An arginine stands out among the mostly uncharged residues at this site on the target, a DUF6036 domain-containing protein from Planctomycetota. A 92-residue minibinder is modeled against the site. All structures and binding outcomes here are computed, and none has been checked by experiment.

Target sequence: MKLDSHALTVIDALLAEEIPFLVVGSYSSNVYGIPRSTKDADLVIELRDKSVLSLNKHLPQSFHLDPQLRIETATGTTRNVISIDGTAFLIELFRLSQDPHDQERFHRRIKATVEGRDVWIPTAEDVVITKLRWAYHLARSKDIDDVRNVLALRQTRLDWDYLHRWTLEHGTEELLAEVMMDVPPPEALNELS

Starting binder: MELREFERGGLRHLRAIIDVPANSFRKLQRAIKRMRRLMKEYEELGARLEANLLERPDNSIITMTLIYPPAQEEGGRELFDRLVQVLRDVFE

In silico complex, binder last:
Amino acid sequence: MKLDSHALTVIDALLAEEIPFLVVGSYSSNVYGIPRSTKDADLVIELRDKSVLSLNKHLPQSFHLDPQLRIETATGTTRNVISIDGTAFLIELFRLSQDPHDQERFHRRIKATVEGRDVWIPTAEDVVITKLRWAYHLARSKDIDDVRNVLALRQTRLDWDYLHRWTLEHGTEELLAEVMMDVPPPEALNELS
Amino acid sequence: MELREFERGGLRHLRAIIDVPANSFRKLQRAIKRMRRLMKEYEELGARLEANLLERPDNSIITMTLIYPPAQEEGGRELFDRLVQVLRDVFE
């Protein structure tokens, strides 16, 4: 797993403040699917009673944490943005919501070691569930591509009962089935060898 | 709570600005959930809702702006009054 050095700097700040976090978005699907380049890093954070401004004492002067929490009214998500001098790379800090799946995904997060740091990532199942949800509501084709790639590499190793439960809850079962139609069955791939 | 209105780009803008305690994020989550339900109830207006929270050490400032076509003035004002009431219910 590779993370941009700017994302690791923010992770170091989160670790120093003991703020629980989860790497989401393209970096999380890259772990389980086919890696693609990304222009930003997305993190879910659990601030509890801390101010996001507490990160400022751990950030280099070139990092600018916007104190304005942005609210996406279509999904109800909230985020702060960190911009960095000399690059268009952004780090987005999403606040952990009370949504039942957001909570479940956060509690199920897996620890990985990345360049000597503890980094938390979602399970492959929760990447699929989340990306289908975003694709269904926001019509984002890159989310569908990410899901397709995770399924192509991992379909025989996924907890399908867990996937079924949450896609049913979210109304995304038909979308999952449509994406699965584009994924080669494992037997077809092995027949060529 | 401060209420403002203006026109920009041929659209009506109704804005509420409210000063809230610094650690009001949980209350904000409740307000957003109720506002999203209202936006769905009035989706025929073609309205858009913008919102943000400016975090400061001692307090936070919520800005909420409803944007709609002038032809929908009656429904837009009705929706805005209900959105303002959500802010009052949650934060006052």

That arginine, target Arg95, forms a salt bridge with binder Glu55 and touches binder Phe25. The binder's third strand pairs with the backbone of target Pro67, Leu69 and Ile71, while its first helix reaches the target loop from Thr73 to Thr75. Each design mutates the template, meaning the best binder so far.

## Design 1: N52S

Binder Asn52, on the third strand, rests against target Gln68 and hydrogen-bonds to it. With N52S, the prediction is essentially level, and the template stays. Serine makes the same kinds of contact, so a smaller polar group appears sufficient.

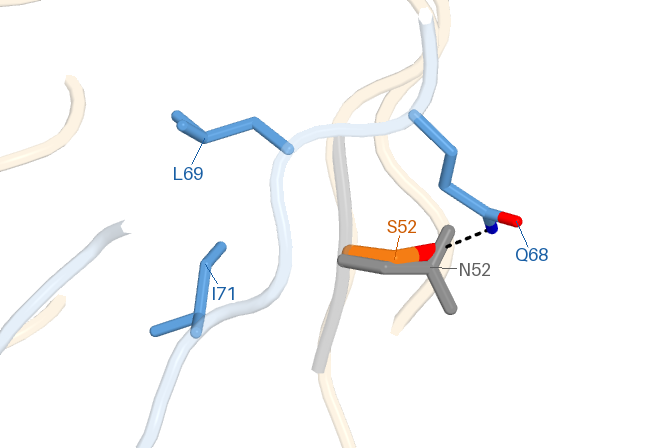
N52S near target Gln68, Leu69 and Ile71, with the old side chain in gray, the new in orange and target residues in blue. Throughout, dashed lines are the polar contacts of just the one model drawn; some don't hold up in repeat predictions, and the text doesn't count them.

## Design 2: R36S

R36S shortens a helix arginine that lies along target Thr73, Thr75 and Gly76 and hydrogen-bonds to the backbone of Thr73, Ala74 and Thr75. The design comes out about even and is set aside. Serine only grazes the loop, suggesting that the arginine's bonds bring little net benefit, perhaps because immobilizing a long, charged side chain has a cost.

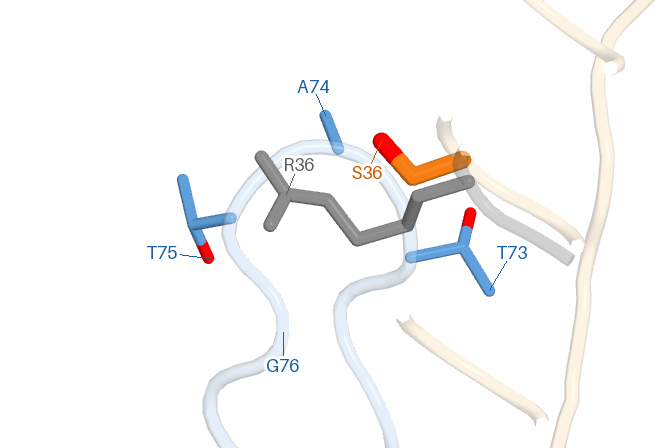
R36S beside the target stretch from Thr73 to Gly76.

## Design 3: R36M/M39R/L53M

This design changes binder Arg36 at the target loop, Met39, which has no lasting target contact, and Leu53, which pairs with and leans against target Leu69. It comes out far ahead in the prediction and becomes the template.

Binder Met36 lies against target Thr75 and Gly76, Arg39 brushes target Ala74, and Met53 preserves the leucine's contacts. Flexible methionines may fit these surfaces better, but no single mutation can be credited.

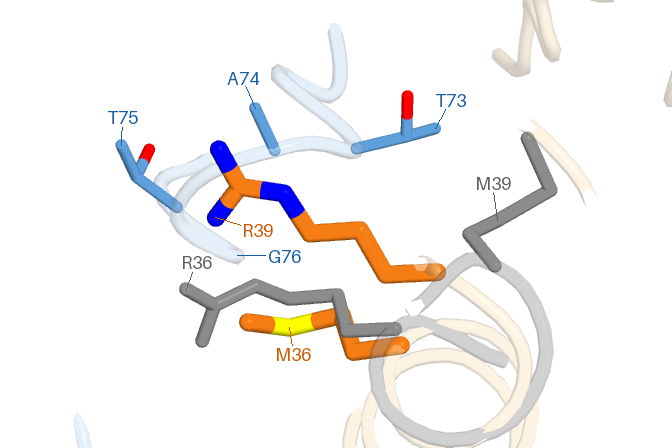
R36M/M39R with target Thr73, Ala74, Thr75 and Gly76.

## Design 4: E55Y

Binder Glu55 pairs its backbone with target Pro67 and its charge with target Arg95. E55Y falls far behind the template in the prediction. Tyrosine keeps the backbone bond, hydrogen-bonds to Arg95 and touches target Val52, Leu53, Pro67 and Leu69. The salt bridge is gone, however, and the added nonpolar contact probably cannot replace it.

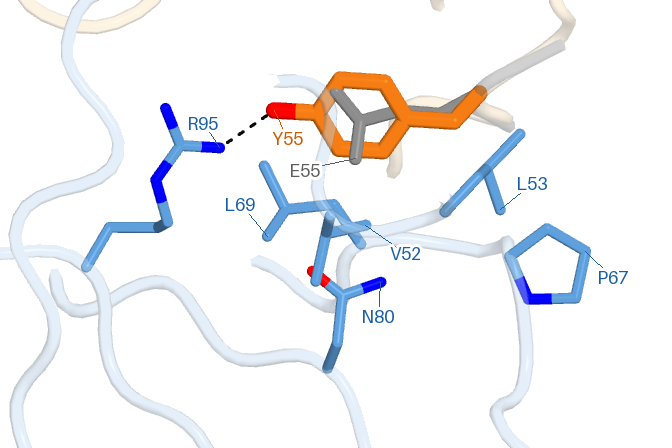
E55Y among target Val52, Leu53, Pro67, Leu69 and Arg95.

## Design 5: N23D/M36L/R56N

In the binder's loops, Asn23 has no stable partner and Arg56 skims target Leu53, while in the helix Met36 contacts target Thr75 and Gly76. Mutating all three leaves the prediction about where it was, so the template holds.

Each replacement behaves much like its predecessor. Elsewhere, binder Tyr42 gains a hydrogen bond to the target Thr73 backbone and binder Phe25 loses touch with target Thr78, changes that may offset each other.

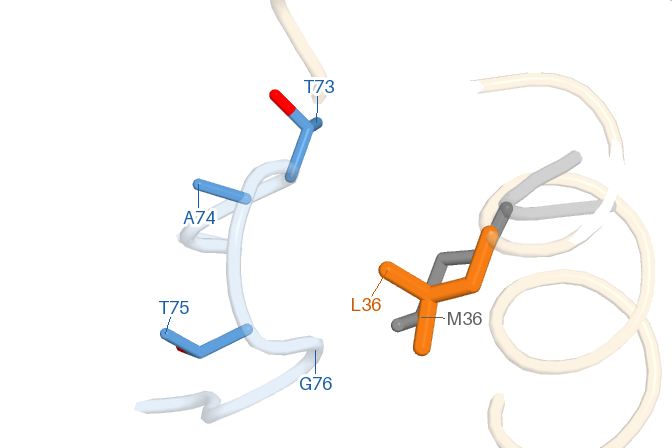
M36L next to target Thr73 through Gly76.

## Design 6: Q29N

Q29N takes one methylene from a helix glutamine that, in this template, lightly touches target Leu96, Ser97 and Gln98. The design comes out behind in the prediction and is dropped. Asparagine holds no persistent contact, which suggests that the amide needs the longer reach.

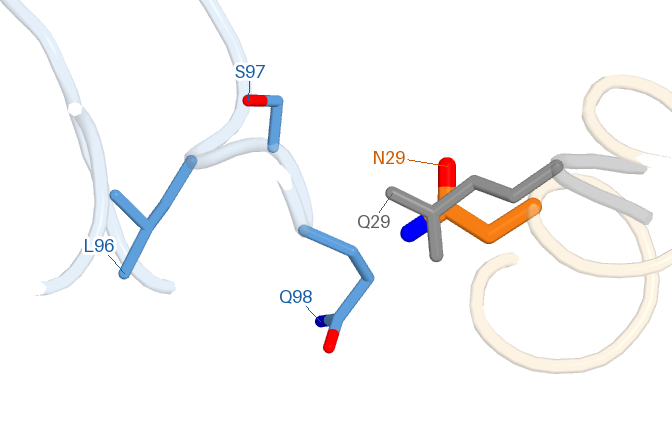
Q29N with target Leu96, Ser97 and Gln98.

## Design 7: L28G

Binder Leu28, in the helix, sits against target Ile71, and L28G removes its side chain. The prediction puts this design far behind the template. Glycine loses the hydrophobic contact and also tends to destabilize helices, so both the interface and the binder's fold may suffer.

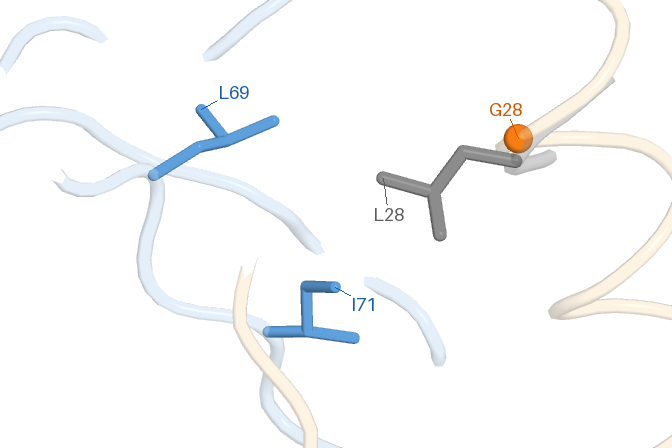
L28G near target Leu69 and Ile71.

## Design 8: F25M/R39Y/A51N

Binder Phe25 spans target Leu69, Thr78 and Arg95, Arg39 grazes target Ala74, and Ala51 touches and pairs with target Ile71. Changed together, they yield a design that lands far behind in the prediction, and none of the mutations is kept.

Binder Met25 reaches only Leu69, Tyr39 meets target Thr73, and Asn51 retains the alanine's contacts. Binder Asn52 also stops resting on target Gln68, and Glu55 loses its backbone bond to target Pro67. Reduced coverage at position 25 or a disturbed strand could be responsible.

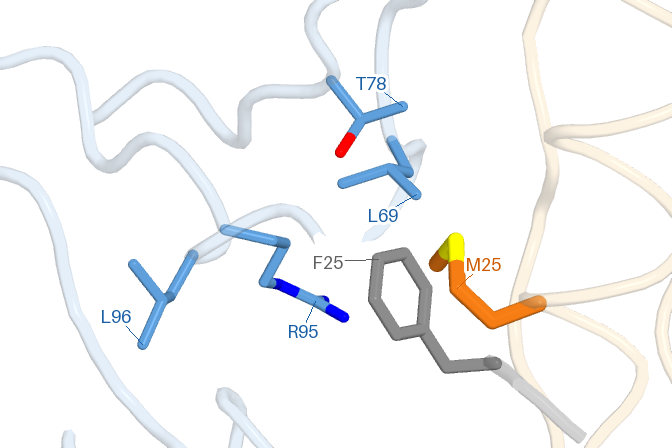
F25M with target Leu69, Thr78, Arg95 and Leu96.

## Design 9: F25W/M36T

F25W enlarges the ring facing target Leu69, Thr78 and Arg95, while M36T replaces the methionine against target Thr75 and Gly76. The pair comes out ahead in the prediction, giving a new template.

Binder Trp25 covers the same residues as phenylalanine, and Thr36 hydrogen-bonds to the target Thr73 backbone. The gain could reflect the broader ring, a short polar side chain suited to exposed loop backbone, or both.

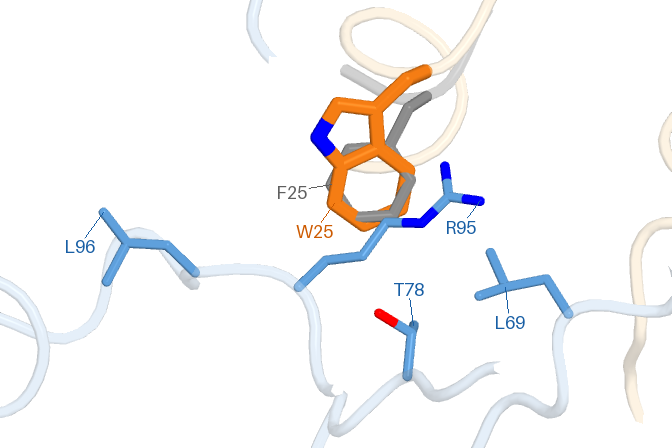
F25W beside target Leu69, Thr78, Arg95 and Leu96.

## Design 10: N52S

N52S returns on a template in which binder Asn52 touches target Gln68 without a hydrogen bond. The result is a near tie in the prediction, and asparagine stays. Serine keeps the contact and adds a hydrogen bond to Gln68, which may be worth little more than the bonds to water it replaces.

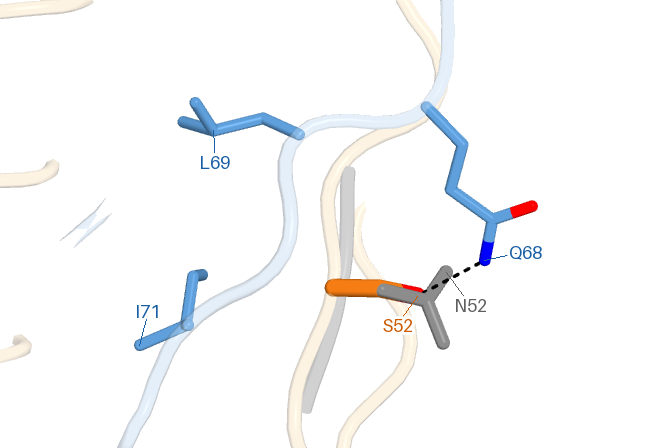
N52S with target Gln68, Leu69 and Ile71.

## Design 11: Y42M

Binder Tyr42, farther along the helix, makes only glancing contact with target Thr73 and Ala74. Y42M comes out behind the template in the prediction. Methionine finds no lasting partner, and binder Thr36 loses its bond to the Thr73 backbone. The tyrosine may therefore help position the helix against the loop.

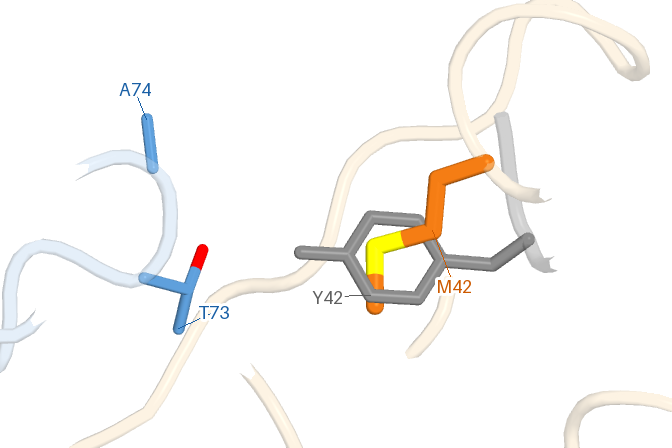
Y42M near target Thr73 and Ala74.

## Design 12: R39W

In this template, binder Arg39 lies against target Ala74 and hydrogen-bonds to its backbone. The prediction places R39W behind, so arginine remains. Tryptophan still touches Ala74 but lacks the hydrogen bond, and the backbone of binder Leu49 loses its bond to target Thr73. A rigid, bulky ring probably suits this loop less well than a flexible hydrogen-bond donor.

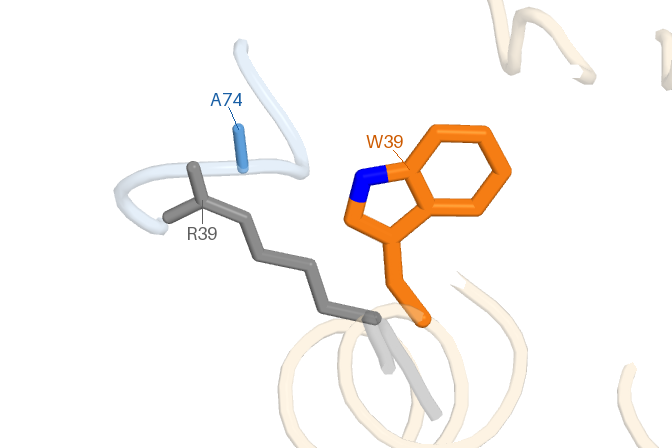
R39W beside target Ala74.

## Design 13: W25N

W25N puts a small amide in place of the helix tryptophan that covers target Leu69, Thr78 and Arg95. This design comes out ahead in the prediction and takes over as the template.

Binder Asn25 touches target Leu47 and hydrogen-bonds to target Arg95 and the Arg48 backbone, while its own backbone bonds to target Asp49. Its neighbors join in, with binder Asn23 meeting Asp49 and Arg26 meeting both Arg48 and Asp49. In exchange, binder Leu28 leaves target Ile71, and Ala51 loses its backbone bond there. The smaller residue seems to let the start of the helix settle against another, more polar target loop.

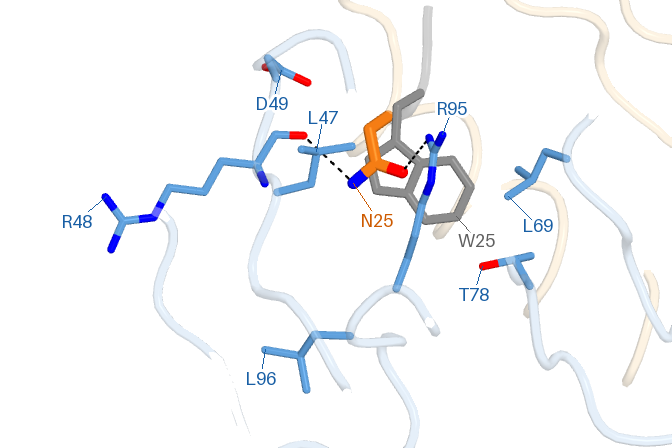
W25N among target Leu47, Arg48, Asp49, Leu69, Thr78 and Arg95.

## Design 14: E50D/E55D

Two acids on the binder strand are shortened. Glu50 just reaches target Thr73, while Glu55 contacts target Val52, Leu53 and Pro67 and forms the salt bridge with Arg95. The design is neither ahead nor behind in the prediction, and the template is unchanged.

Binder Asp50 has no stable contact. Asp55 keeps the salt bridge, the Pro67 backbone bond and contact with target Leu53. Together with E55Y, this suggests that charge matters more than size at position 55.

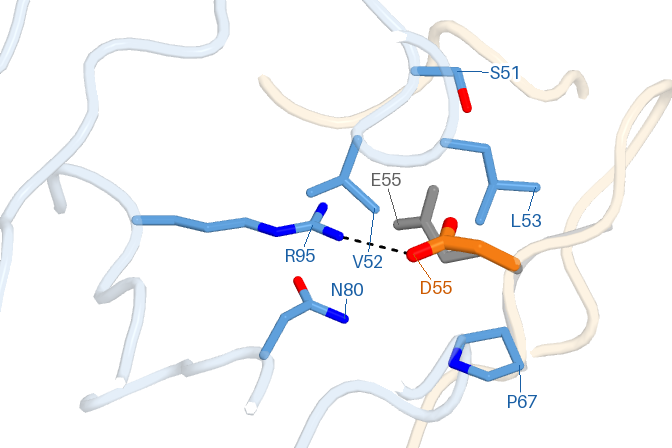
E55D with target Val52, Leu53, Pro67 and Arg95.

## Design 15: N25W/R26E/R39I

Binder Asn25 engages target Leu47 to Asp49 and Arg95, Arg26 forms a salt bridge with target Asp49, and Arg39 bonds to target Ala74. Replacing all three sends the design far behind the template in the prediction.

Binder Trp25 returns to target Leu69, Thr78 and Arg95, and the earlier contacts with target Ile71 reappear, but binder Glu26 and Ile39 hold on to nothing. Design 13 already favors asparagine over tryptophan. Repulsion between Glu26 and Asp49, along with the lost Ala74 bond, may add to the cost.

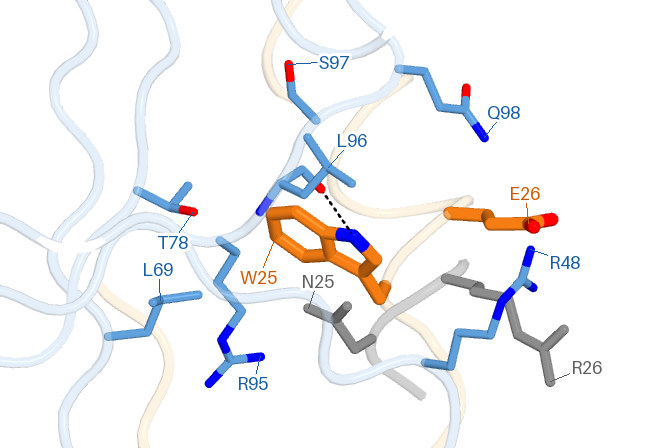
N25W/R26E with target Arg48, Leu69, Thr78 and Arg95 through Gln98.

## Design 16: R26H/I32W/M53A

Binder Arg26 engages target Arg48 and Asp49, Ile32 fits against target Ile71 and Gly76, and Met53 pairs with and covers target Leu69. With all three mutated, the design finishes far behind in the prediction and is discarded.

No reliable bound arrangement emerges, so contacts cannot explain the result. A lost salt bridge, crowding by tryptophan and a gap left by alanine are all possibilities.

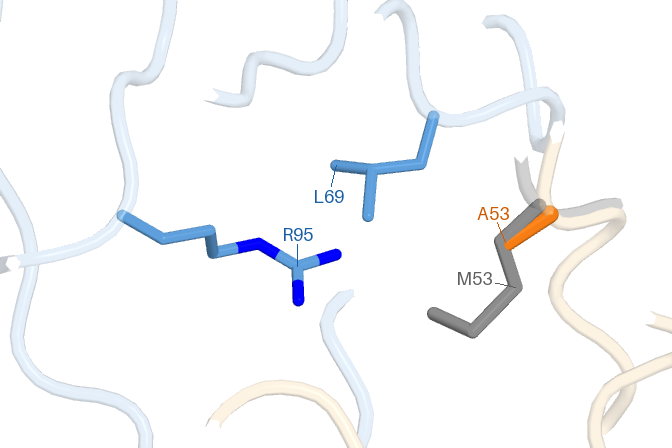
M53A with target Leu69 and Arg95.

## What the target favors

Design 13 is the best overall. It differs from the starting binder by F25N/R36T/M39R/L53M and comes out far ahead of it in the prediction, with a confidently modeled interface.

Final binder: MELREFERGGLRHLRAIIDVPANSNRKLQRAIKRMTRLRKEYEELGARLEANMLERPDNSIITMTLIYPPAQEEGGRELFDRLVQVLRDVFE

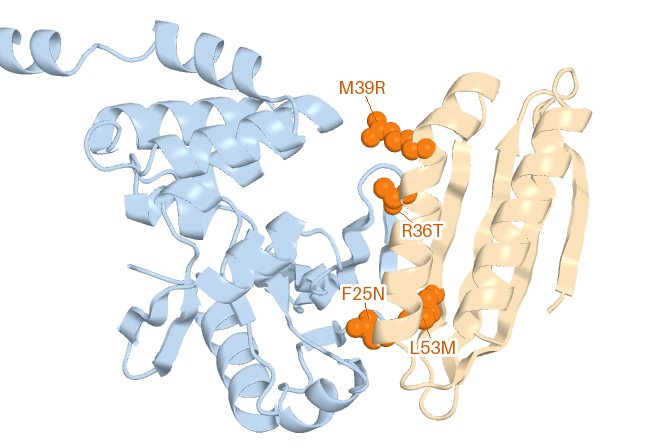
The final complex, with the target in pale blue, the binder in pale orange and side chains that differ from the start as orange spheres.

The predictions favor a binder strand paired with target Pro67 and Leu69, carrying an acid at position 55 for target Arg95. Either glutamate or aspartate serves there, just as asparagine or serine serves at position 52 beside target Gln68. Binder Met53 and Ile32 supply nonpolar cover for target Leu69 and Ile71, although neither position is varied alone.

Along the helix, the predictions favor polar residues that reach the target's loops. Binder Asn25 is preferred to tryptophan, with Arg26 beside it to meet target Asp49. At the other end, binder Thr36, Arg39 and Tyr42 hydrogen-bond around target Thr73 and Ala74, and position 36 tolerates several kinds of side chain.

The changes to avoid, as modeled, are trading the acid at 55 or the arginine at 39 for an aromatic ring, shortening Gln29, and replacing Tyr42 with methionine. Glycine at 28 is strongly disfavored too, at least in a template where Leu28 still touches target Ile71.